Mutating a nanobody against a PEBP family protein

A tryptophan in a loop, just after two aspartates, was the most distinctive residue of this site on a PEBP family protein. The binder was a 124-residue nanobody. All structures were computed, and each effect came from comparing predicted interfaces rather than from measurement.

Target sequence: MSLDRPEHPDPYSLLPQVPSLQVTSESFSDGDALPDAQVFDDWGMTGGNTSPQLSWSGAPEGTTSYIVTCFDPDAPTPSGWWHWLLVGLPADTTSLPAGAGSGTDLPEGAFQVRNDFGNKRYDGAAPPAGDGPHRYMFAVQAIGGEPLGLDDSASAAATMGTAVGQILARGVITATFEVPAS

Starting nanobody: EVQLVESGGGVVQPGGSLRLSCAASGFPVSKIKMYWYRQAAGIERELIASISARGRTEYVDSVKGRFTISRDNSENTMYLQMNSLRAEDTGLYYCTARKYSGGSYWYGRAIEYWGQGTLVTVSS

Predicted structure:
Amino acid sequence: MSLDRPEHPDPYSLLPQVPSLQVTSESFSDGDALPDAQVFDDWGMTGGNTSPQLSWSGAPEGTTSYIVTCFDPDAPTPSGWWHWLLVGLPADTTSLPAGAGSGTDLPEGAFQVRNDFGNKRYDGAAPPAGDGPHRYMFAVQAIGGEPLGLDDSASAAATMGTAVGQILARGVITATFEVPAS
Amino acid sequence: EVQLVESGGGVVQPGGSLRLSCAASGFPVSKIKMYWYRQAAGIERELIASISARGRTEYVDSVKGRFTISRDNSENTMYLQMNSLRAEDTGLYYCTARKYSGGSYWYGRAIEYWGQGTLVTVSS
């Protein structure tokens, strides 16, 4: 079944523009199909439900922490679908191993906020069959200034809304995933 | 169609062990993420452990290190090995799986399958 829905605009193009970070992954290249390891393990999906490896560089002077997220703007909701929100990575962080989003072994001071599945972790791609490819946008955002005052009880939107004025730079690496129509 | 049947519950002393079984029919246990829940009297069901189609296991903090979820594909059965049992582990233990009528969560209905439950009593 094909759902034939209009494409959502790039969500980051709608925000105040900030300098770029360089982001790469050992798991995929920008624009690639999302590997099966990064696909959800429920809701009819049988993927690995494992966050990708990420590396980044080019953070501005004044960076005090990082937020790493995964967002699907193409999900069939008015407000997309948050797959991962990892907050409070130390300023000297330049990479995350594959599986960092499991909810264990996080760097000191870092925590995960509930994603739109309701879990404080990475949960992988599970787009509708026949909806075409969805974008899974992995963002690394350098945060400056005073601590954000967040804890893991905040919603995804409240987390990003609290951070928006303190984002010094952003890098985004995107993979796509599609479940064919039946 | 799909059936889940738990067994292995019983009365055990604190510090003891039990192994629960969840025999499945109507799907291979290796193809769907499966869960164990428990329910103490007067409390809502609590998720305690899961095993994904790929075999990845997850546990709530209260059972980590004491309980082990596993499966045997040849017998189409999921297990919960419960060690170092405590009084607070007393309750009715259920296994569950979900199928989705459209092949996914979206635009389809989730169909939840639950076993009848098996009672675990931890008392001196």

Numbering ran sequentially along each chain, not by an antibody scheme. At the start, the binder's CDR3 loop lay against that tryptophan, target W43, while binder K33 and R98 formed salt bridges with target D41 and D42, respectively. Every mutation was made in the binder and judged against the working design, meaning the best so far.

The first design carried Y100->R, replacing a CDR3 tyrosine that rested against target W43. The predicted effect was strongly negative. No reliable binding pose emerged, so the new contacts were unknown, but the starting loop may have needed the aromatic ring.

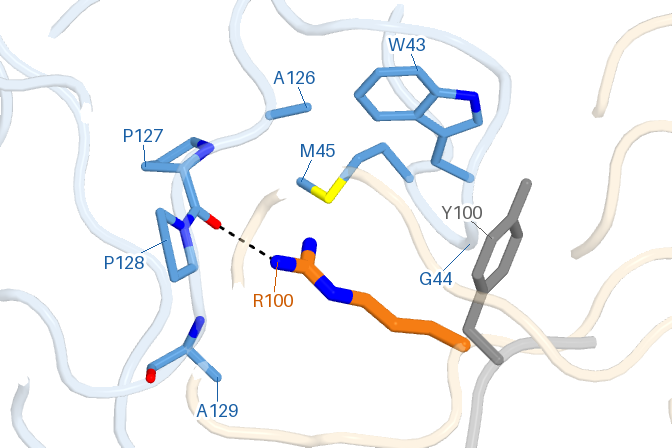
Y100->R, with the old side chain gray, the new one orange and target residues, including W43, A126 and P127, blue. Each close-up shows one of several predicted models, with close polar atoms joined by dashes; a bond that most other predictions lack is treated as absent in the text.

The next design combined Y100->R + Y105->R + G108->F + A110->I in CDR3. Both tyrosines had lain against target W43, Y105 also through a backbone hydrogen bond, while G108 and A110 had no stable contact. The result was a predicted gain, and this became the working design.

In a shifted pose, R100 took over the backbone bond to target W43, lay against it and hydrogen-bonded to the backbone of target A126 and P127. R105 bonded to target S2 and G130, F108 met target W81, and I110 met W43. Binder W106 left W43. The accompanying mutations apparently let the loop accommodate R100, though none could be credited alone.

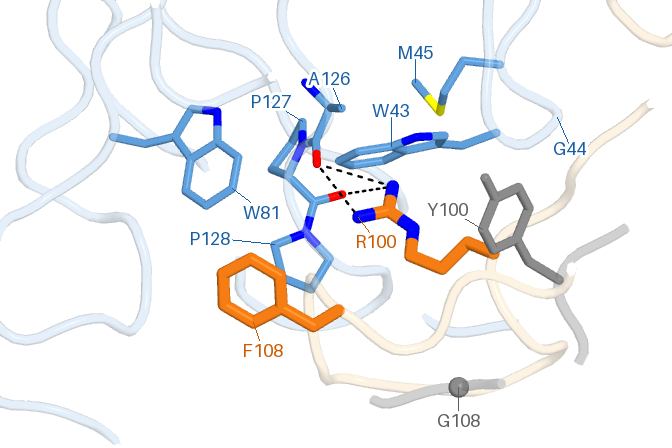
Y100->R + G108->F near target W43, W81, A126 and P127.

In CDR1, K31->E reversed the charge of a lysine that only grazed target G44 and T46. The predicted effect was neutral. Glutamate grazed the same residues, suggesting that charge mattered little here, and lysine was kept.

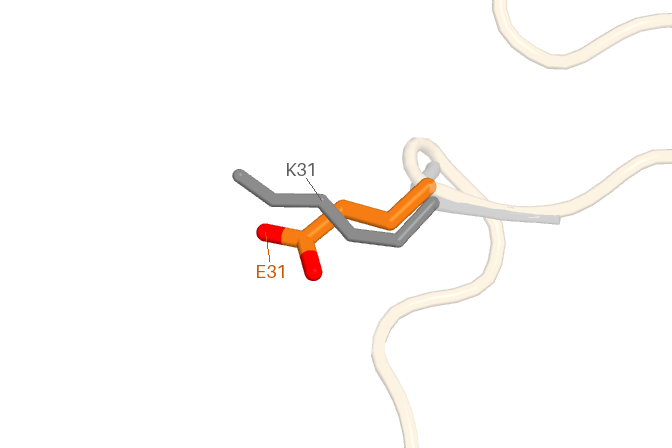
K31->E, with no target residue close enough to draw.

R105->E replaced the arginine bonded to target S2 and the G130 backbone. A predicted loss followed. Glutamate found no lasting partner, perhaps because a negative charge suited this edge of the site poorly.

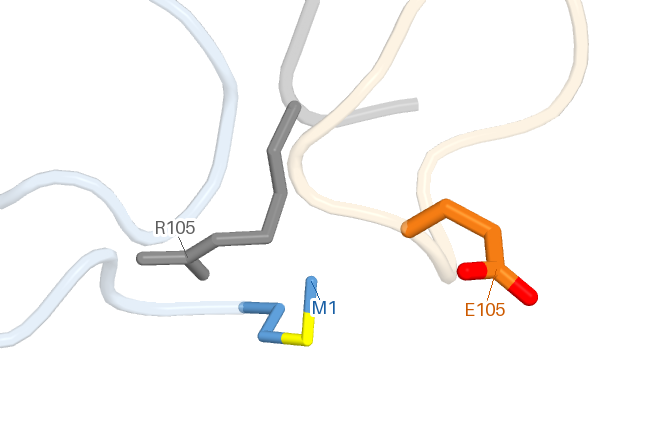
R105->E near target M1, with the old binder laid onto the new pose.

I32->L changed a CDR1 residue with no consistent target contact. The predicted effect was positive, and the mutation joined the working design. Leucine made no consistent contact either, so the contacts did not explain the gain.

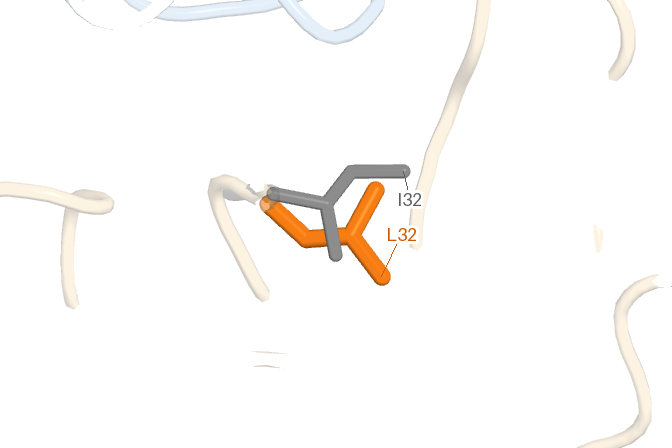
I32->L, with no target residue near enough to show.

Y35->R + R56->W + R105->G + I110->F came next. Y35 had hydrogen-bonded to target D42, and R56 to target G48 and T50. R105 by now only brushed target P128 through G130, and I110 leaned on target W43. The predicted loss was large. R35 formed a salt bridge with D42 and F110 stayed against W43, but W56 scarcely reached G48 and G105 lost contact. The pose shifted, costing binder R98 its backbone bond to target G44 and binder W106 its contact with target P76, which may have outweighed the new charge pair.

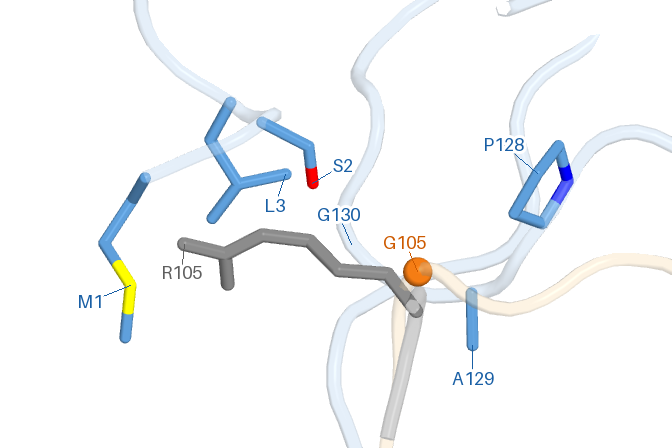
R105->G near target S2, P128, A129 and G130.

Y35->W + S52->R + R54->S + R56->Y again altered the hydrogen-bonding Y35 and R56, along with two more CDR2 residues. S52 had lightly touched target D41, while R54 paired with target D36 and lay along T46 through G48. The predicted effect was sharply negative. No dependable pose was found, possibly because polar anchors were removed while bulk was added near the aspartates.

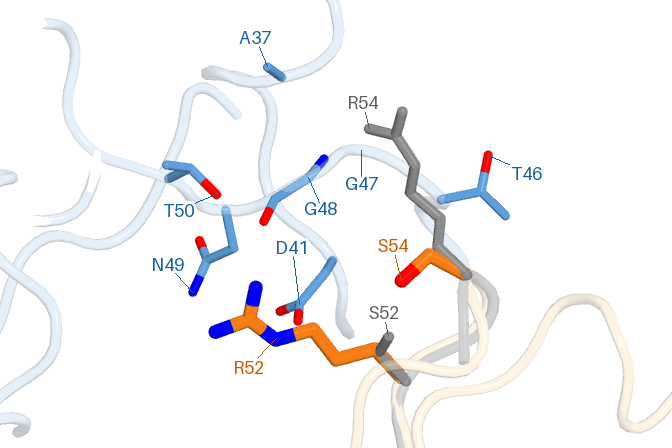
R54->S + S52->R near target D41 and T46 through T50, with the variant laid onto the earlier design's pose.

R100->L replaced the arginine linking target W43 with the backbone of A126 and P127. This brought a predicted loss. Leucine kept both the packing and the backbone bond at W43, but its hydrocarbon side chain could not bond to A126 or P127. Binder R98 also lost its bond to target G44, although binder R56 gained a salt bridge with target D41. Arginine's polar tip therefore seemed to matter in this pose.

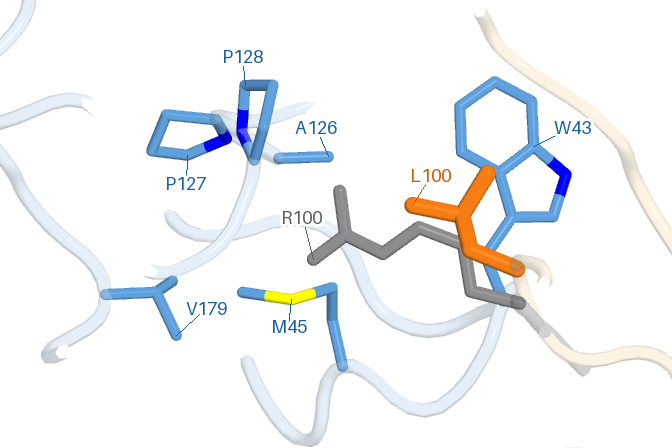
R100->L among target W43, M45, A126 and P127.

S52->K lengthened the small CDR2 residue at the fringe of target D41. A large predicted loss resulted. Lysine might have paired with the aspartate, yet no trustworthy pose emerged, perhaps for lack of room.

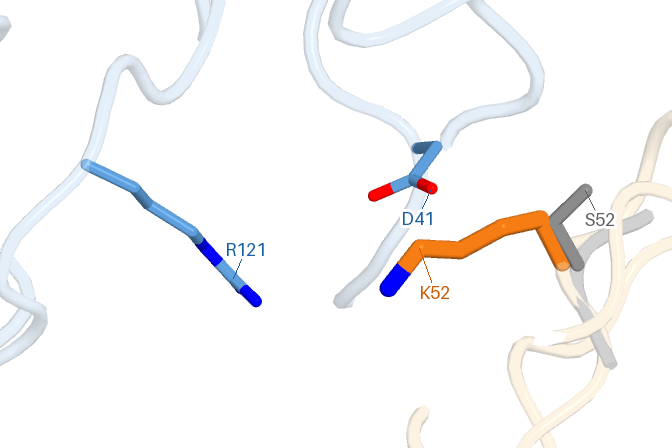
S52->K near target D41 and R121, with the variant laid onto the earlier design's pose.

R105->S shortened the arginine that brushed target P128 through G130. The prediction was essentially unchanged, and arginine stayed. Serine still skimmed P128 and A129, suggesting that glutamate's earlier loss owed more to adding a negative charge than to removing a positive one.

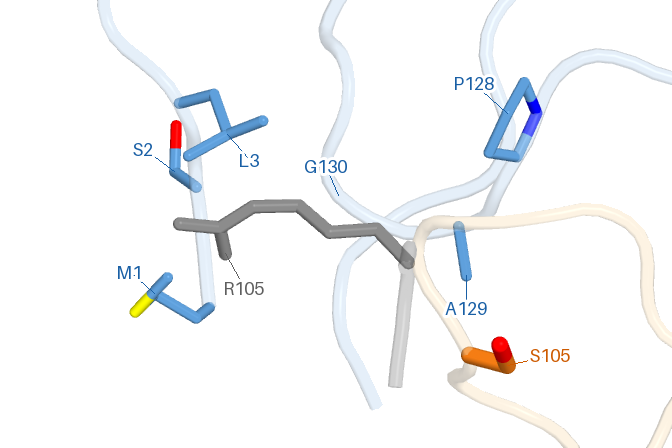
R105->S near target P128, A129 and G130.

R56->H exchanged the CDR2 arginine bonded to target T50 and the G48 backbone. Neither gain nor loss was predicted, and the working design stood. Histidine held no stable contact, so those bonds probably contributed little.

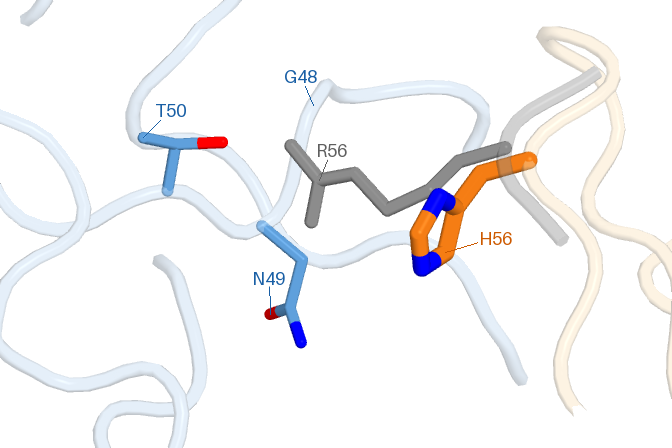
R56->H beside target G48, N49 and T50.

K99->Q + R100->Q + S101->D + F108->G reworked CDR3. K99 had grazed target W43 and G44, S101 had no regular partner, and R100 and F108 both now lay against W43, with R100 also bonded to target A126 and P127. The predicted effect was strongly negative. In a shifted pose, Q100 still touched W43 but without the hydrogen bonds, and the other three had no lasting contact. Losing those bonds and the phenylalanine's packing plausibly outweighed contacts gained elsewhere.

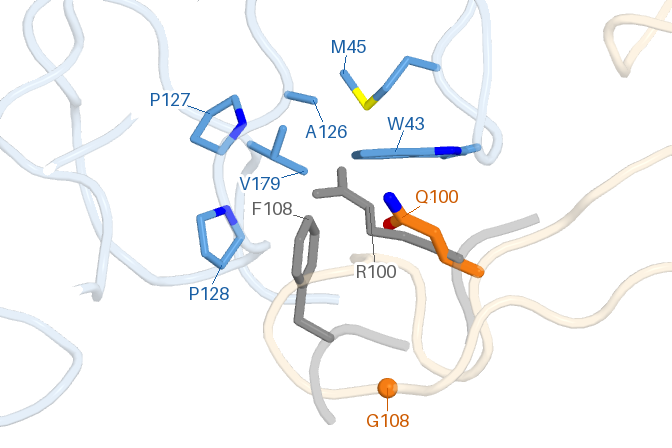
R100->Q + F108->G near target W43, A126 and P127.

R98->L replaced the CDR3 arginine that paired with target D42 and shared a backbone bond with target G44. The predicted effect was negative. Leucine retained the backbone bond and added packing against target W43, which apparently did not repay the missing salt bridge.

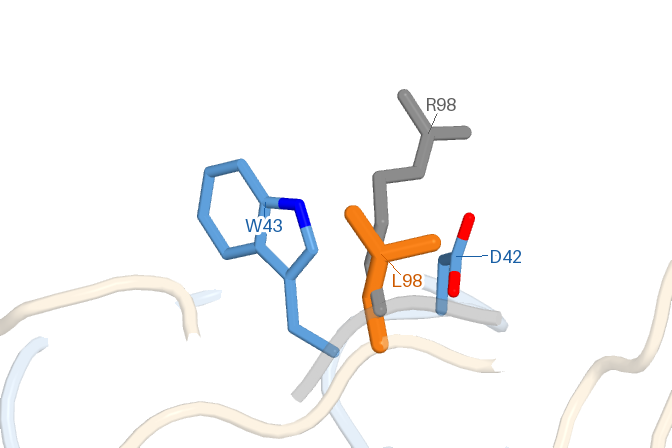
R98->L beside target D42 and W43.

S52->Y put an aromatic ring where serine had just reached target D41. The predicted loss was large. Tyrosine pressed against D41, but binder K33 lost its salt bridge and packing there, and binder Y35 lost its packing against target D42. As with lysine, size was the likely problem, the ring seemingly displacing more useful contacts.

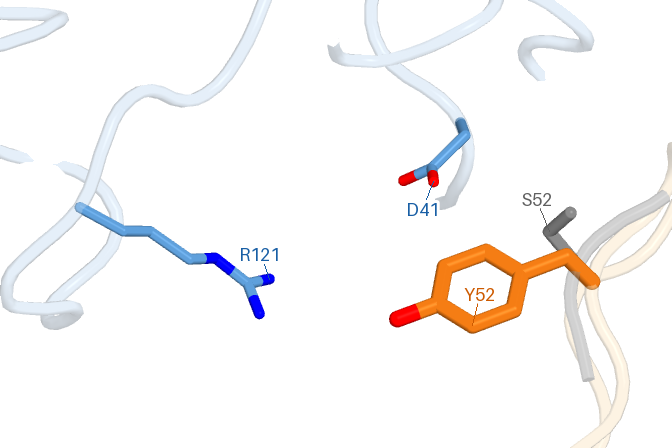
S52->Y beside target D41 and R121.

Another design carried K31->F + R56->I + G103->I + I110->L. K31 now rested on target T46, R56 bonded to target G48 and T50, G103 had no stable contact, and I110 met target W43. The combination gave a predicted loss. F31 and L110 kept their partners, while I56 and I103 had none. Binder E58 gained a salt bridge with target R121, but binder R98 lost its bond to target G44, a possible cause that could not be traced to one mutation.

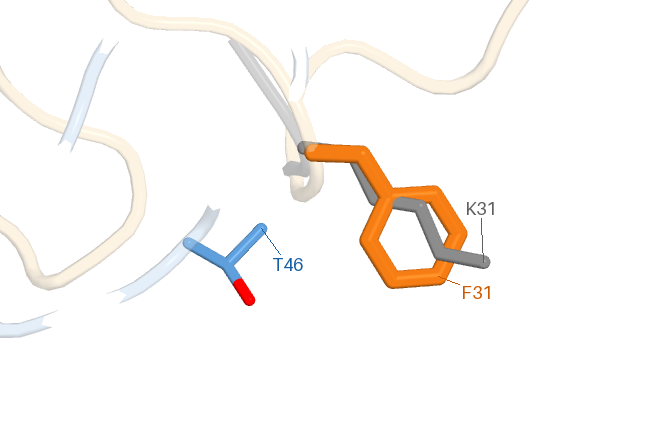
K31->F beside target T46.

K33->E + R105->W + W106->F + F108->V spanned CDR1 and CDR3. K33 had engaged target D41 and D42 near the like-charged target R121, R105 had brushed target P128 through G130, and W106 and F108 had rested on target P76 and W43, respectively. The predicted effect was heavily negative, and no credible pose remained. Glutamate may have repelled the aspartates, though the smaller side chains at 106 and 108 could also have contributed.

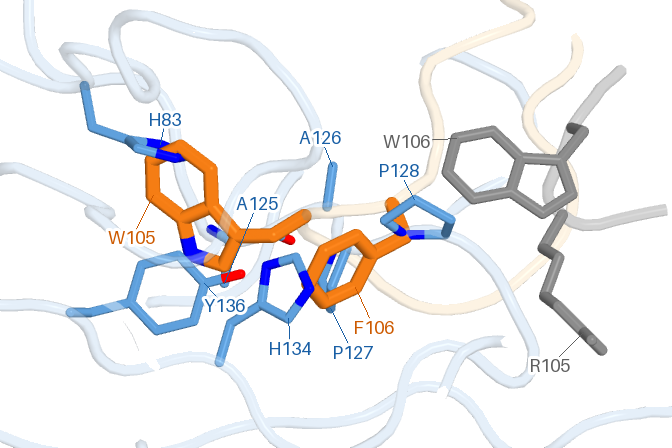
R105->W + W106->F near target A126, P127 and P128, with the variant laid onto the earlier design's pose.

Y35->Q + S52->A + R100->Y + I110->R altered Y35, bonded to target D42, S52, at the edge of target D41, and two residues against target W43. A large predicted loss followed. The binder adopted a different pose, with A52 against D41 and Y100 against target W43 and G44, while Q35 and R110 had no firm contacts. Losing the hydrogen bonds at 35 and 100 and the packing at 110 was a plausible joint cause.

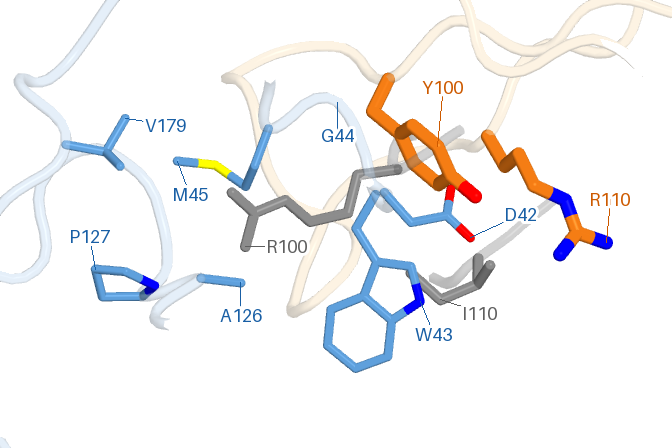
R100->Y + I110->R near target D42, W43 and G44.

The best design overall carried I32->L + Y100->R + Y105->R + G108->F + A110->I, a predicted gain over the start with a confidently modelled interface.

Final nanobody: EVQLVESGGGVVQPGGSLRLSCAASGFPVSKLKMYWYRQAAGIERELIASISARGRTEYVDSVKGRFTISRDNSENTMYLQMNSLRAEDTGLYYCTARKRSGGSRWYFRIIEYWGQGTLVTVSS

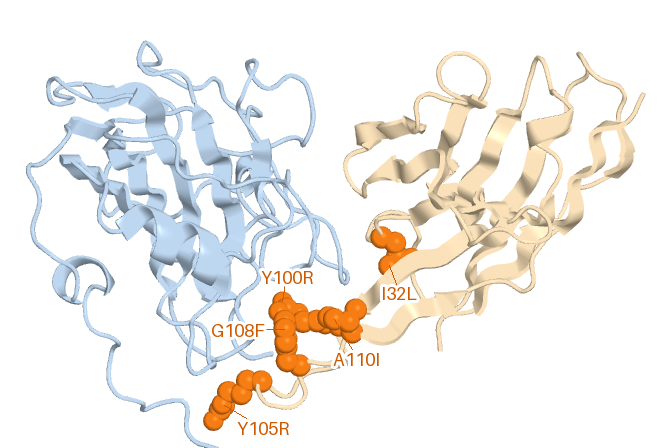
The final complex, with the target pale blue, the binder pale orange and side chains differing from the start as orange spheres.

The predictions favored a binder that surrounded target W43 and met the nearby aspartates with positive or hydrogen-bonding groups. Around W43, that meant hydrophobic F108 and I110, plus an arginine at 100 reaching the target backbone, an arginine favored only alongside the other CDR3 mutations. Binder K33, R98 and R54 paired with target D41, D42 and D36, while binder Y35 bonded to D42 and binder W106 covered target P76. Of these five, only R98 was mutated alone. Leucine was preferred to isoleucine at binder position 32, and positions 31, 56 and 105 each tolerated a substitution. The predictions disfavored bulky side chains at 52, glutamate at 105, and trading the arginine at 98 or 100 for leucine's hydrophobic packing.